# Mutating a minibinder against Excise

The target is Excise, or possibly one domain of it. Its binding site is a mostly helical surface, which a 64-residue minibinder meets with its second and third helices.

Target sequence: MRKAVAQSATPADSPVNEAIRVGLARRRATQGALATHLQLSQPAIHRRMTGKVAWRISELVDVAAFLGLQVSELVADEMASR

Starting binder: MSEEERRIERLGRKIIEHPGDEPSYEDELSELLAAMAKASPRARRELLALLEEYERLYEARKAQ

Co-folded model of the target and the binder:
């Protein structure tokens, strides 16, 4: 049984990380390639993708550039009311 | 004006007044983004505009 109430809006399960996973798949790019673009280690990328470390906004701008997006497009689900 | 809108306006002034000090306000911007689903439509629109402004300033600094 899941504790859905306690988990909303955490960095670990944020729509941002889902958007990044979709963007990488569409570009057929790896987390390793993303790490090189951001000048971060692969473990550093992994910690952000698993929610152990929150993304900095500057990092998200660089991620968007790597994926060919605007940073606003990465955060669209968090910006859109459901 | 809501508390969220006041925070966004204050952060916007900080970004304009201190364009080379993005790290000093990144945490607050991240907190506002995380709270966005609960924010008013006006607050979300203003936060989006602020994020886009941050992006342009950040990219301009990288290009130097």
């Amino acid at each position: 049984m899941r504790k859905a109430v306690a988990q909303s809006a955490t960095p670990a399960d944020s729509p941002v990380n889902e958007a990044i996973r979709v963007g990488l798949a569409r570009r057929r790019a790896t987390q390793g390639a993303l790490a090189t673009h951001l000048q971060l280690s692969q473990p550093a990328i992994h910690r952000r993708m698993t929610g152990k470390v929150a993304w900095r906004i500057s990092e998200l701008v660089d991620v968007a550039a790597f994926l060919g997006l605007q940073v606003s497009e990465l955060v669209a689900d968090e910006m859109a009311s459901r | 004006m809501s508390e969220e809108e006041r925070r966004i306006e204050r952060l916007g002034r900080k970004i304009i007044e201190h364009p080379g000090d993005e790290p000093s306000y990144e945490d607050e911007l991240s907190e506002l983004l995380a709270a966005m689903a609960k924010a008013s439509p006006r607050a979300r629109r203003e936060l989006l505009a602020l994020l886009e402004e941050y992006e342009r300033l950040y990219e301009a600094r990288k290009a130097q």

At the site, the target presents hydrophobic I57, V61, V71, V75 and M79 alongside polar R56, S58, D62 and S72. Every structure and outcome here is a computational prediction, untested by experiment. Mutations are always in the binder, and each variant is compared with its parent sequence, the best design up to that point.

## 1. R44F

R44F, in helix 3, gives a poorer predicted binder. The arginine rests against target M79, whereas with phenylalanine the model cannot place the binder reliably. An aromatic ring can suit methionine, so the flexibility or polar tip of arginine may be what is missed. R44 stays.

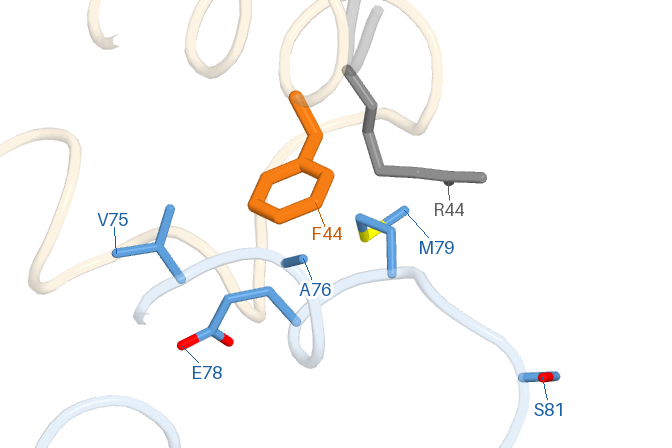
R44F near target V75, E78 and M79, with the old side chain in gray, the new one in orange and target residues in blue. The close-ups each come from a single predicted structure, whose polar contacts are dashed; only those that persist from model to model count as bonds in the text.

## 2. K38Q

K38Q, in helix 2, is expected to help, and it enters the parent sequence. Neither side chain keeps a consistent contact with the target, so the effect appears indirect. Elsewhere, binder E26 now packs against target S58, and binder L47 against target M79.

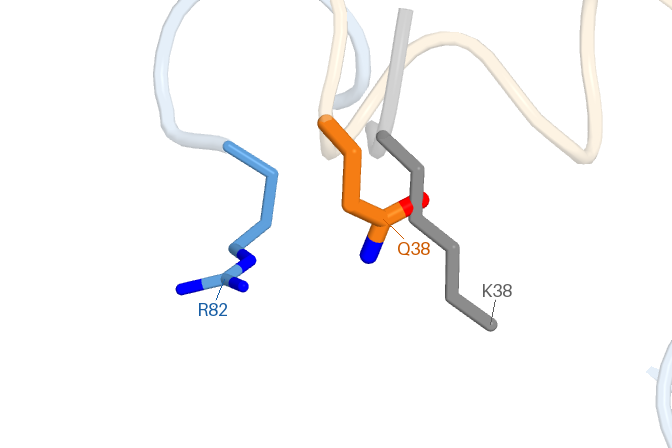
K38Q, shown with target R82.

## 3. R44K

With R44K, the design is about as likely to bind as before, by the model, and the parent is kept. In this parent, arginine both lies against target M79 and hydrogen-bonds to its backbone. Lysine preserves the packing and bonds to target S81 instead, suggesting that either long, positive side chain can serve.

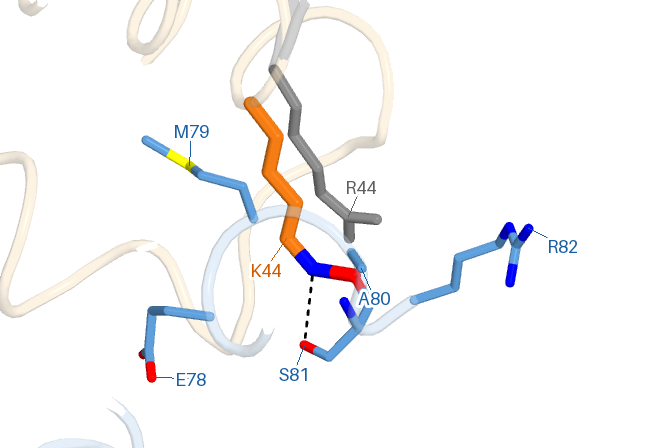
R44K beside target M79, A80 and S81.

## 4. R44F with Q38 present

On the current parent, R44F is expected to hurt badly and is discarded. Phenylalanine cannot reproduce arginine's hydrogen bond to the backbone of target M79, and again no reliable complex emerges. Since lysine is tolerated, the position probably prefers a flexible hydrogen-bond donor.

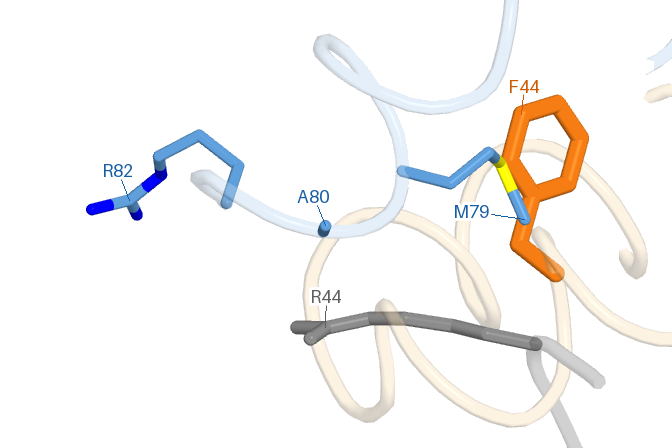
R44F laid onto the parent's pose, with target M79, A80 and R82.

## 5. L33F, A37I and K62R

Together, L33F, A37I and K62R make a poorer predicted binder, and none is kept. In helix 2, L33 touches target M79, while F33 also reaches target I57, L60, V75 and E78. I37 finds no lasting partner, and R62 in helix 3 preserves the salt bridge to target D62. Binder R44 loses its bond to the target backbone, although binder S30 gains one. These mixed changes do not identify the costly mutation.

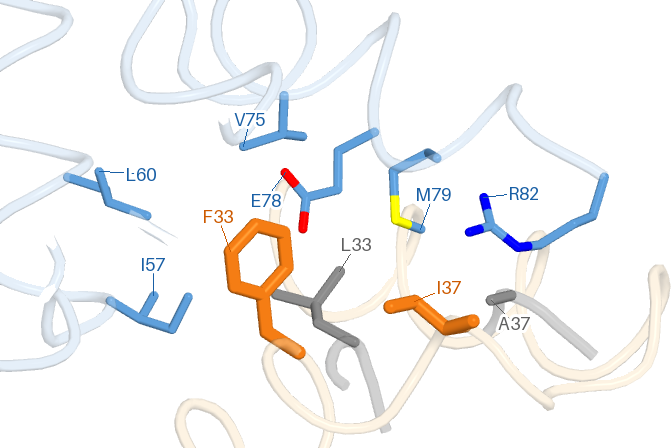
L33F and A37I with target I57, L60, V75, E78, M79 and R82.

## 6. L33Y

L33Y gives a far better predicted binder and is carried forward. Where leucine meets only target M79, tyrosine spreads across target I57, L60, V75 and M79 and hydrogen-bonds to target E78. Binder L51 also comes to rest on target I57. Tyrosine plausibly suits this patch because its ring covers the hydrophobic surface while its hydroxyl meets the polar edge.

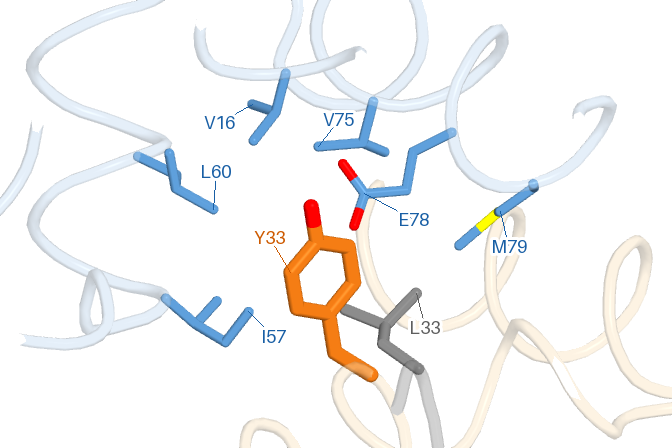
L33Y among target I57, L60, V75, E78 and M79.

## 7. E26W, Y33W and L51F

The variant carrying E26W, Y33W and L51F is much less likely to bind, by the model, and is dropped. In the parent, E26 forms a salt bridge with target R56 and hydrogen bonds with target S58, while Y33 and L51 both contact target I57. The variant has no dependable bound structure. Lost polar bonds and crowding by larger rings are both possible causes.

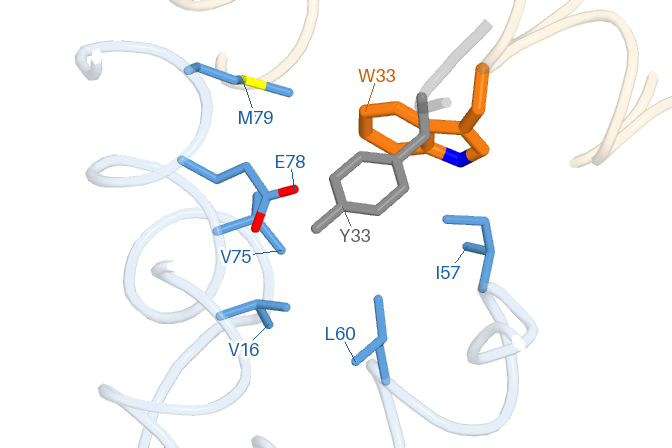
Y33W superimposed on the parent's pose, with target I57, L60, V75, E78 and M79.

## 8. S30T, M36A and A37R

S30T, M36A and A37R, all in helix 2, are jointly expected to help, and all three join the parent sequence. S30 only grazes target R56 and I57, whereas T30 hydrogen-bonds to the backbone of that isoleucine. A36 still touches target M79 despite its smaller size, and R37 adds a salt bridge to target E78 where alanine had no stable contact. The new polar links could explain the gain, but no mutation is tested separately.

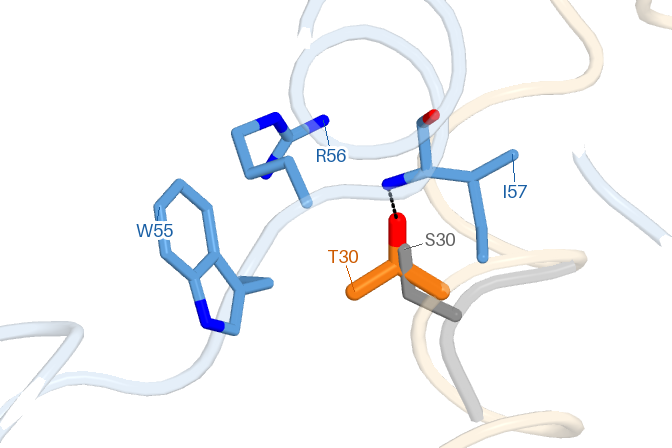
S30T beside target W55, R56 and I57.

## 9. E26G

E26G yields a much poorer predicted binder, so the glutamate stays. From helix 2, it pairs with target R56 and accepts hydrogen bonds from both the backbone and side chain of target S58. Glycine gives up this network and merely brushes target A54, while binder Y33 loses touch with target L60. The carboxylate appears to anchor this end of the helix.

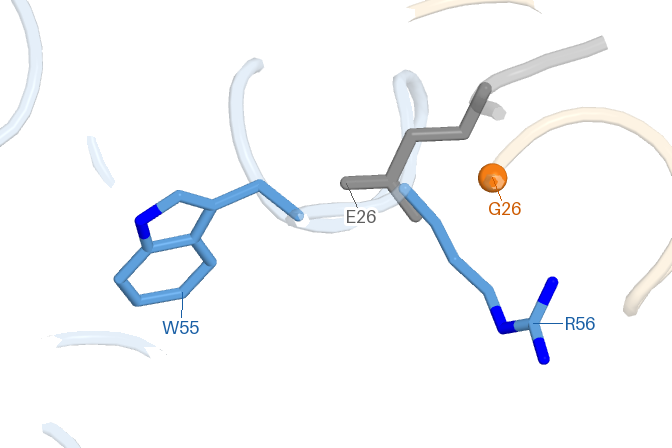
E26G near target W55 and R56, with the old binder laid onto the new pose.

## 10. E26R, Y33Q and E52L

Combining E26R, Y33Q and E52L is expected to hurt severely, and the parent stands. The model finds no convincing placement, so only the old contacts offer clues. E26R puts a positive charge where target R56 had an acidic partner, Y33Q takes the ring from the hydrophobic patch, and E52L removes a hydrogen-bond partner of target S72. Any of these could contribute.

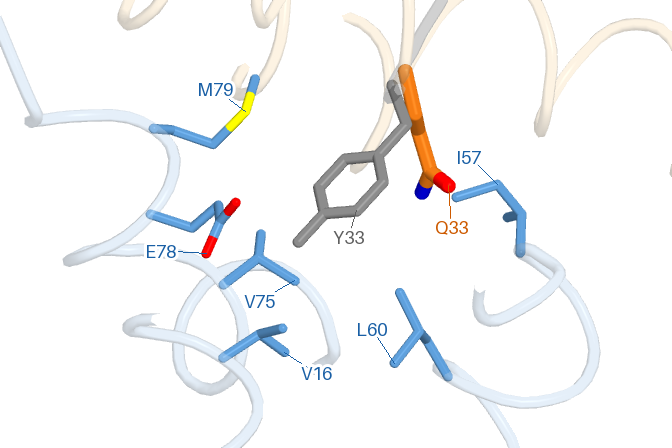
Y33Q laid onto the parent's pose, among target I57, L60, V75, E78 and M79.

## 11. E52L

E52L alone makes binding far less likely, by the model, and is not kept. The glutamate in helix 3 lies against target S72 and hydrogen-bonds to it. With leucine, the binder's position becomes uncertain. A hydrocarbon side chain cannot accept a bond from the serine hydroxyl, which suggests that this small polar contact matters considerably.

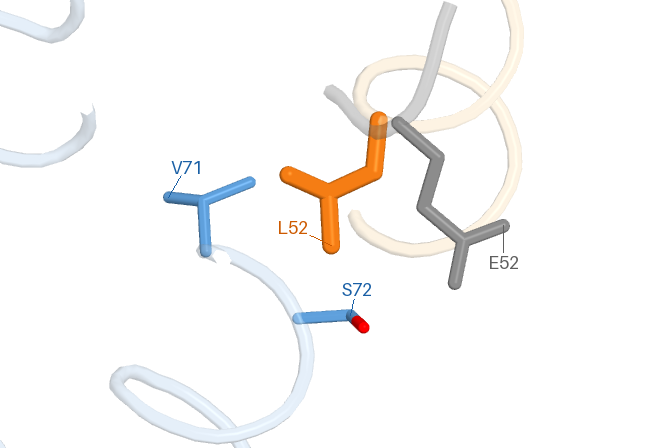
E52L superimposed on the parent's pose, beside target V71 and S72.

## 12. P23D

P23D produces a poorer predicted binder, and proline is retained. Neither residue at this helix 2 position contacts the target consistently, so the interface does not explain the result.

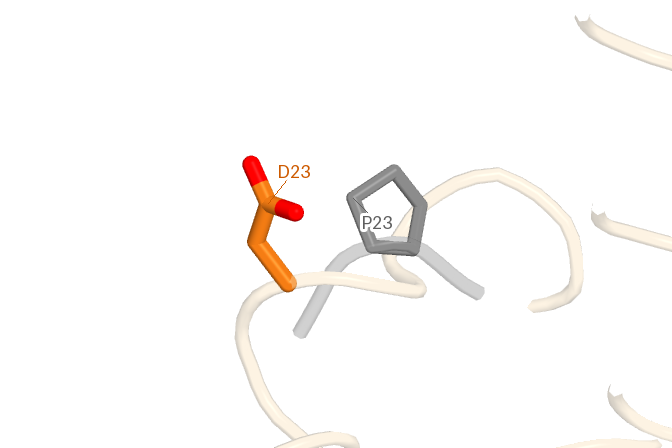
P23D, with no target residue close enough to be drawn.

## 13. E26D, Y33F and Y54F

With E26D, Y33F and Y54F, the design is a far poorer predicted binder and is set aside. The binder shifts, and the shorter D26 touches target A54 instead of bonding to target R56 and S58. F33 keeps only target V75 and M79, while F54 retains the tyrosine's contacts with target I57, S58 and V61. Binder D27, T30 and A36 also lose interactions. The damage appears concentrated in helix 2, though this variant cannot apportion it.

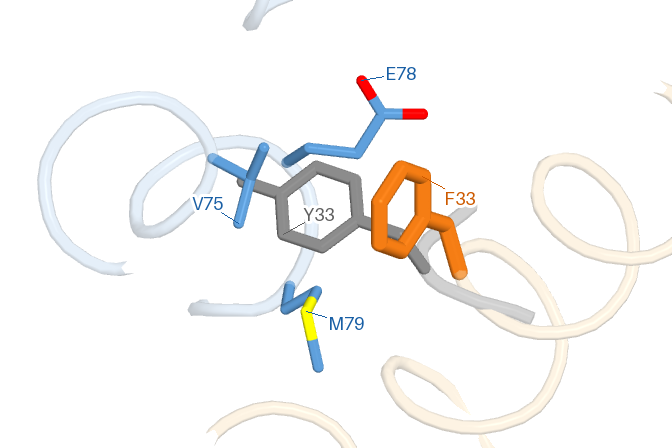
Y33F with target V75, E78 and M79, the old binder laid onto the new pose.

## 14. A36I

A36I is expected to hurt greatly, so alanine stays. Alanine sits against target M79, but isoleucine hardly meets it. The binder moves, and its E26 stops packing against target R56. Size alone is an unlikely cause, since methionine occupied this position earlier. Isoleucine's branch next to the backbone may be harder to accommodate.

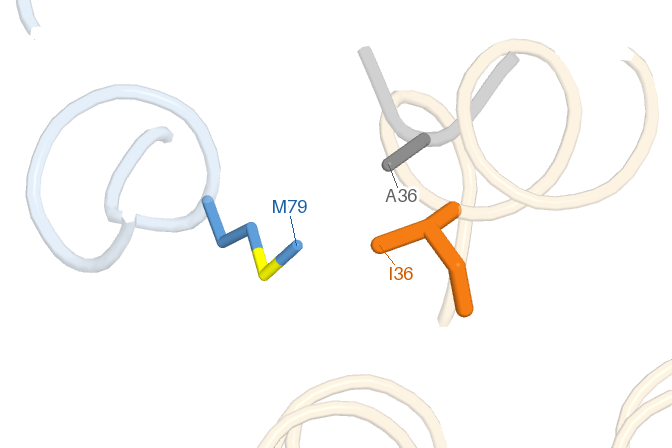
A36I beside target M79.

## 15. E26T

By the model, E26T leaves the design much less likely to bind, and it is dropped. Threonine only skims target A54 and W55, without glutamate's bonds to target R56 and S58. In the shifted complex, binder E22 replaces binder D27 in pairing with target R56, while binder T30 and Y33 both let go of target I57. A short, neutral side chain apparently cannot stand in for glutamate.

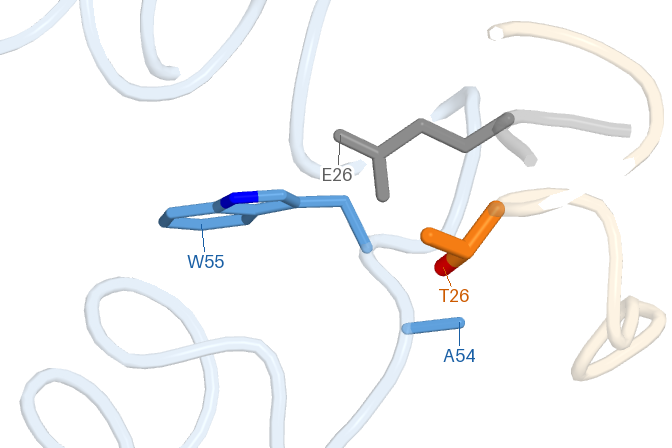
E26T near target A54 and W55, with the old binder superimposed on the new pose.

## 16. Y33F

On its own, Y33F gives a much poorer predicted binder, and tyrosine is kept. Without the hydroxyl, the ring holds target V75 and M79 but loses target I57, L60 and E78. The binder shifts, and its E26 loses the hydrogen bonds to target S58. The hydroxyl may help seat the whole helix. Its bond to target E78 in variant 6 is an incomplete explanation, however, because the current parent shows only packing there.

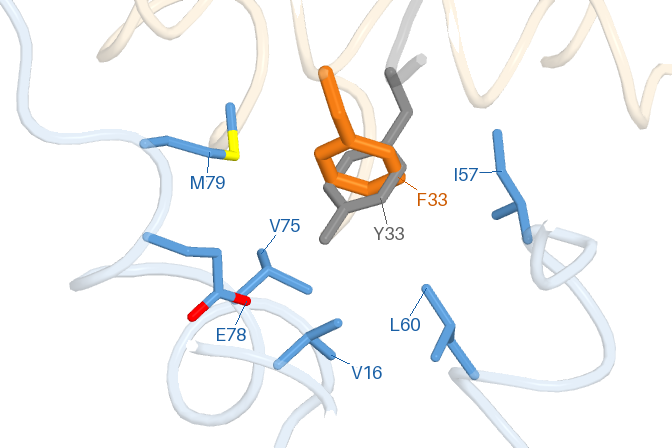
Y33F among target I57, L60, V75, E78 and M79.

## 17. A34G

A34G is expected neither to help nor to hurt, and the parent sequence is unchanged. This helix 2 alanine makes only glancing contact with target S8, and glycine has no regular partner. The methyl group seems to add little to the interface.

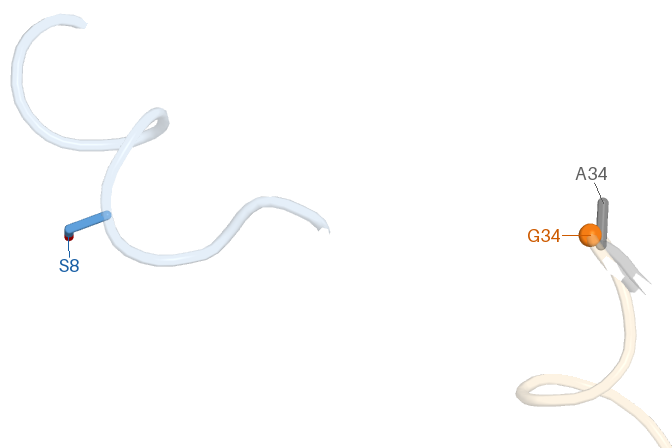
A34G, shown with target S8.

## 18. E26K, L47M and Y58H

E26K, L47M and Y58H together make binding far less likely, by the model, and are discarded. K26 trades the glutamate's network for a positive charge close to target R56. In helix 3, M47 maintains contact with target M79. H58 keeps the packing on target V61 and the hydrogen bond to target D62, but covers less of the site than tyrosine. Losing E26 is a plausible main cause, given the single mutations there, although the others may contribute.

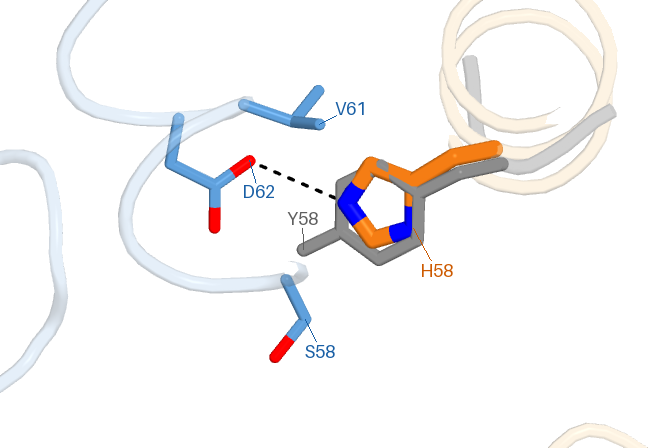
Y58H beside target S58, V61 and D62.

## 19. Y33F, L48Q and E55Q

The combination of Y33F, L48Q and E55Q is expected to hurt substantially and is not carried forward. F33 no longer reaches target I57 or L60. In helix 3, Q48 still touches target S72 and M79, and Q55 keeps the bond to the backbone of target V71 while losing contact with target Q70. Y33F is already very costly alone, so the effect of the glutamines remains unclear.

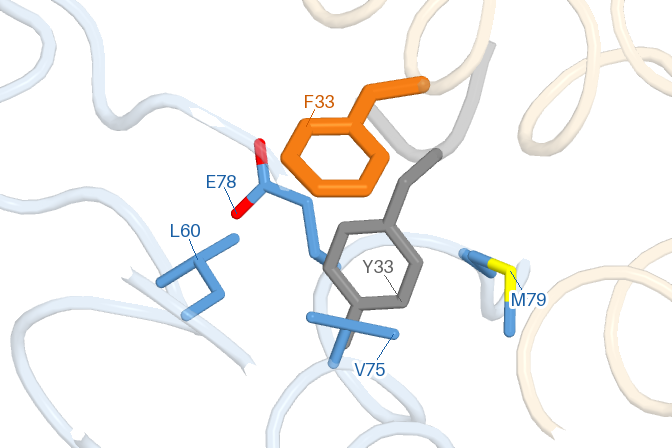
Y33F with target L60, V75, E78 and M79, the old binder laid onto the new pose.

## What the target favors

The best design is variant 8, which carries S30T, L33Y, M36A, A37R and K38Q. It is a far better predicted binder than the starting sequence, and its interface is modelled with confidence.

Final binder: MSEEERRIERLGRKIIEHPGDEPSYEDELTELYAAARQASPRARRELLALLEEYERLYEARKAQ

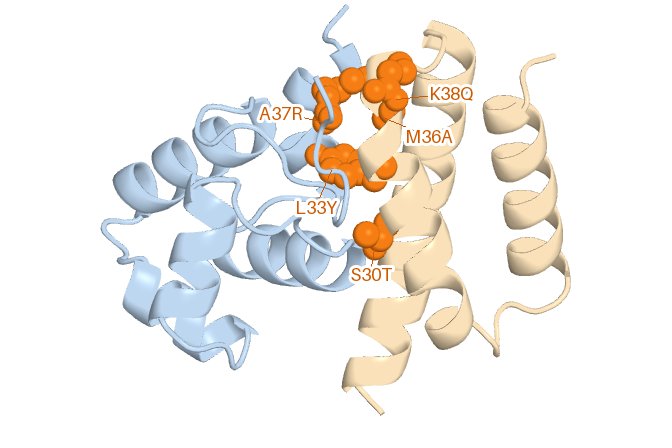
The whole final complex, with the target in pale blue, the binder in pale orange and side chains that differ from the start as orange spheres.

The predictions favor a binder that covers the target's hydrophobic patch and makes polar bonds around its edge. In helix 2, the clearest preferences are glutamate at 26, reaching target R56 and S58, and tyrosine at 33, lying across target I57, L60, V75, E78 and M79. Threonine at 30, alanine at 36 and arginine at 37 are favored as a group, and glutamine at 38 helps without a lasting contact.

In helix 3, the predictions favor a long, positive side chain at 44, beside target M79, and glutamate at 52 to bond with target S72. Binder L47, L48, L51 and Y54 supply further packing, binder E55 bonds to the backbone of target V71, and binder Y58 and K62 engage target D62, though none of these is tested alone.

By the model, the changes to avoid are shortening or reversing the charge of the side chain at 26, removing the hydroxyl at 33, and introducing aspartate at 23, isoleucine at 36, phenylalanine at 44 or leucine at 52.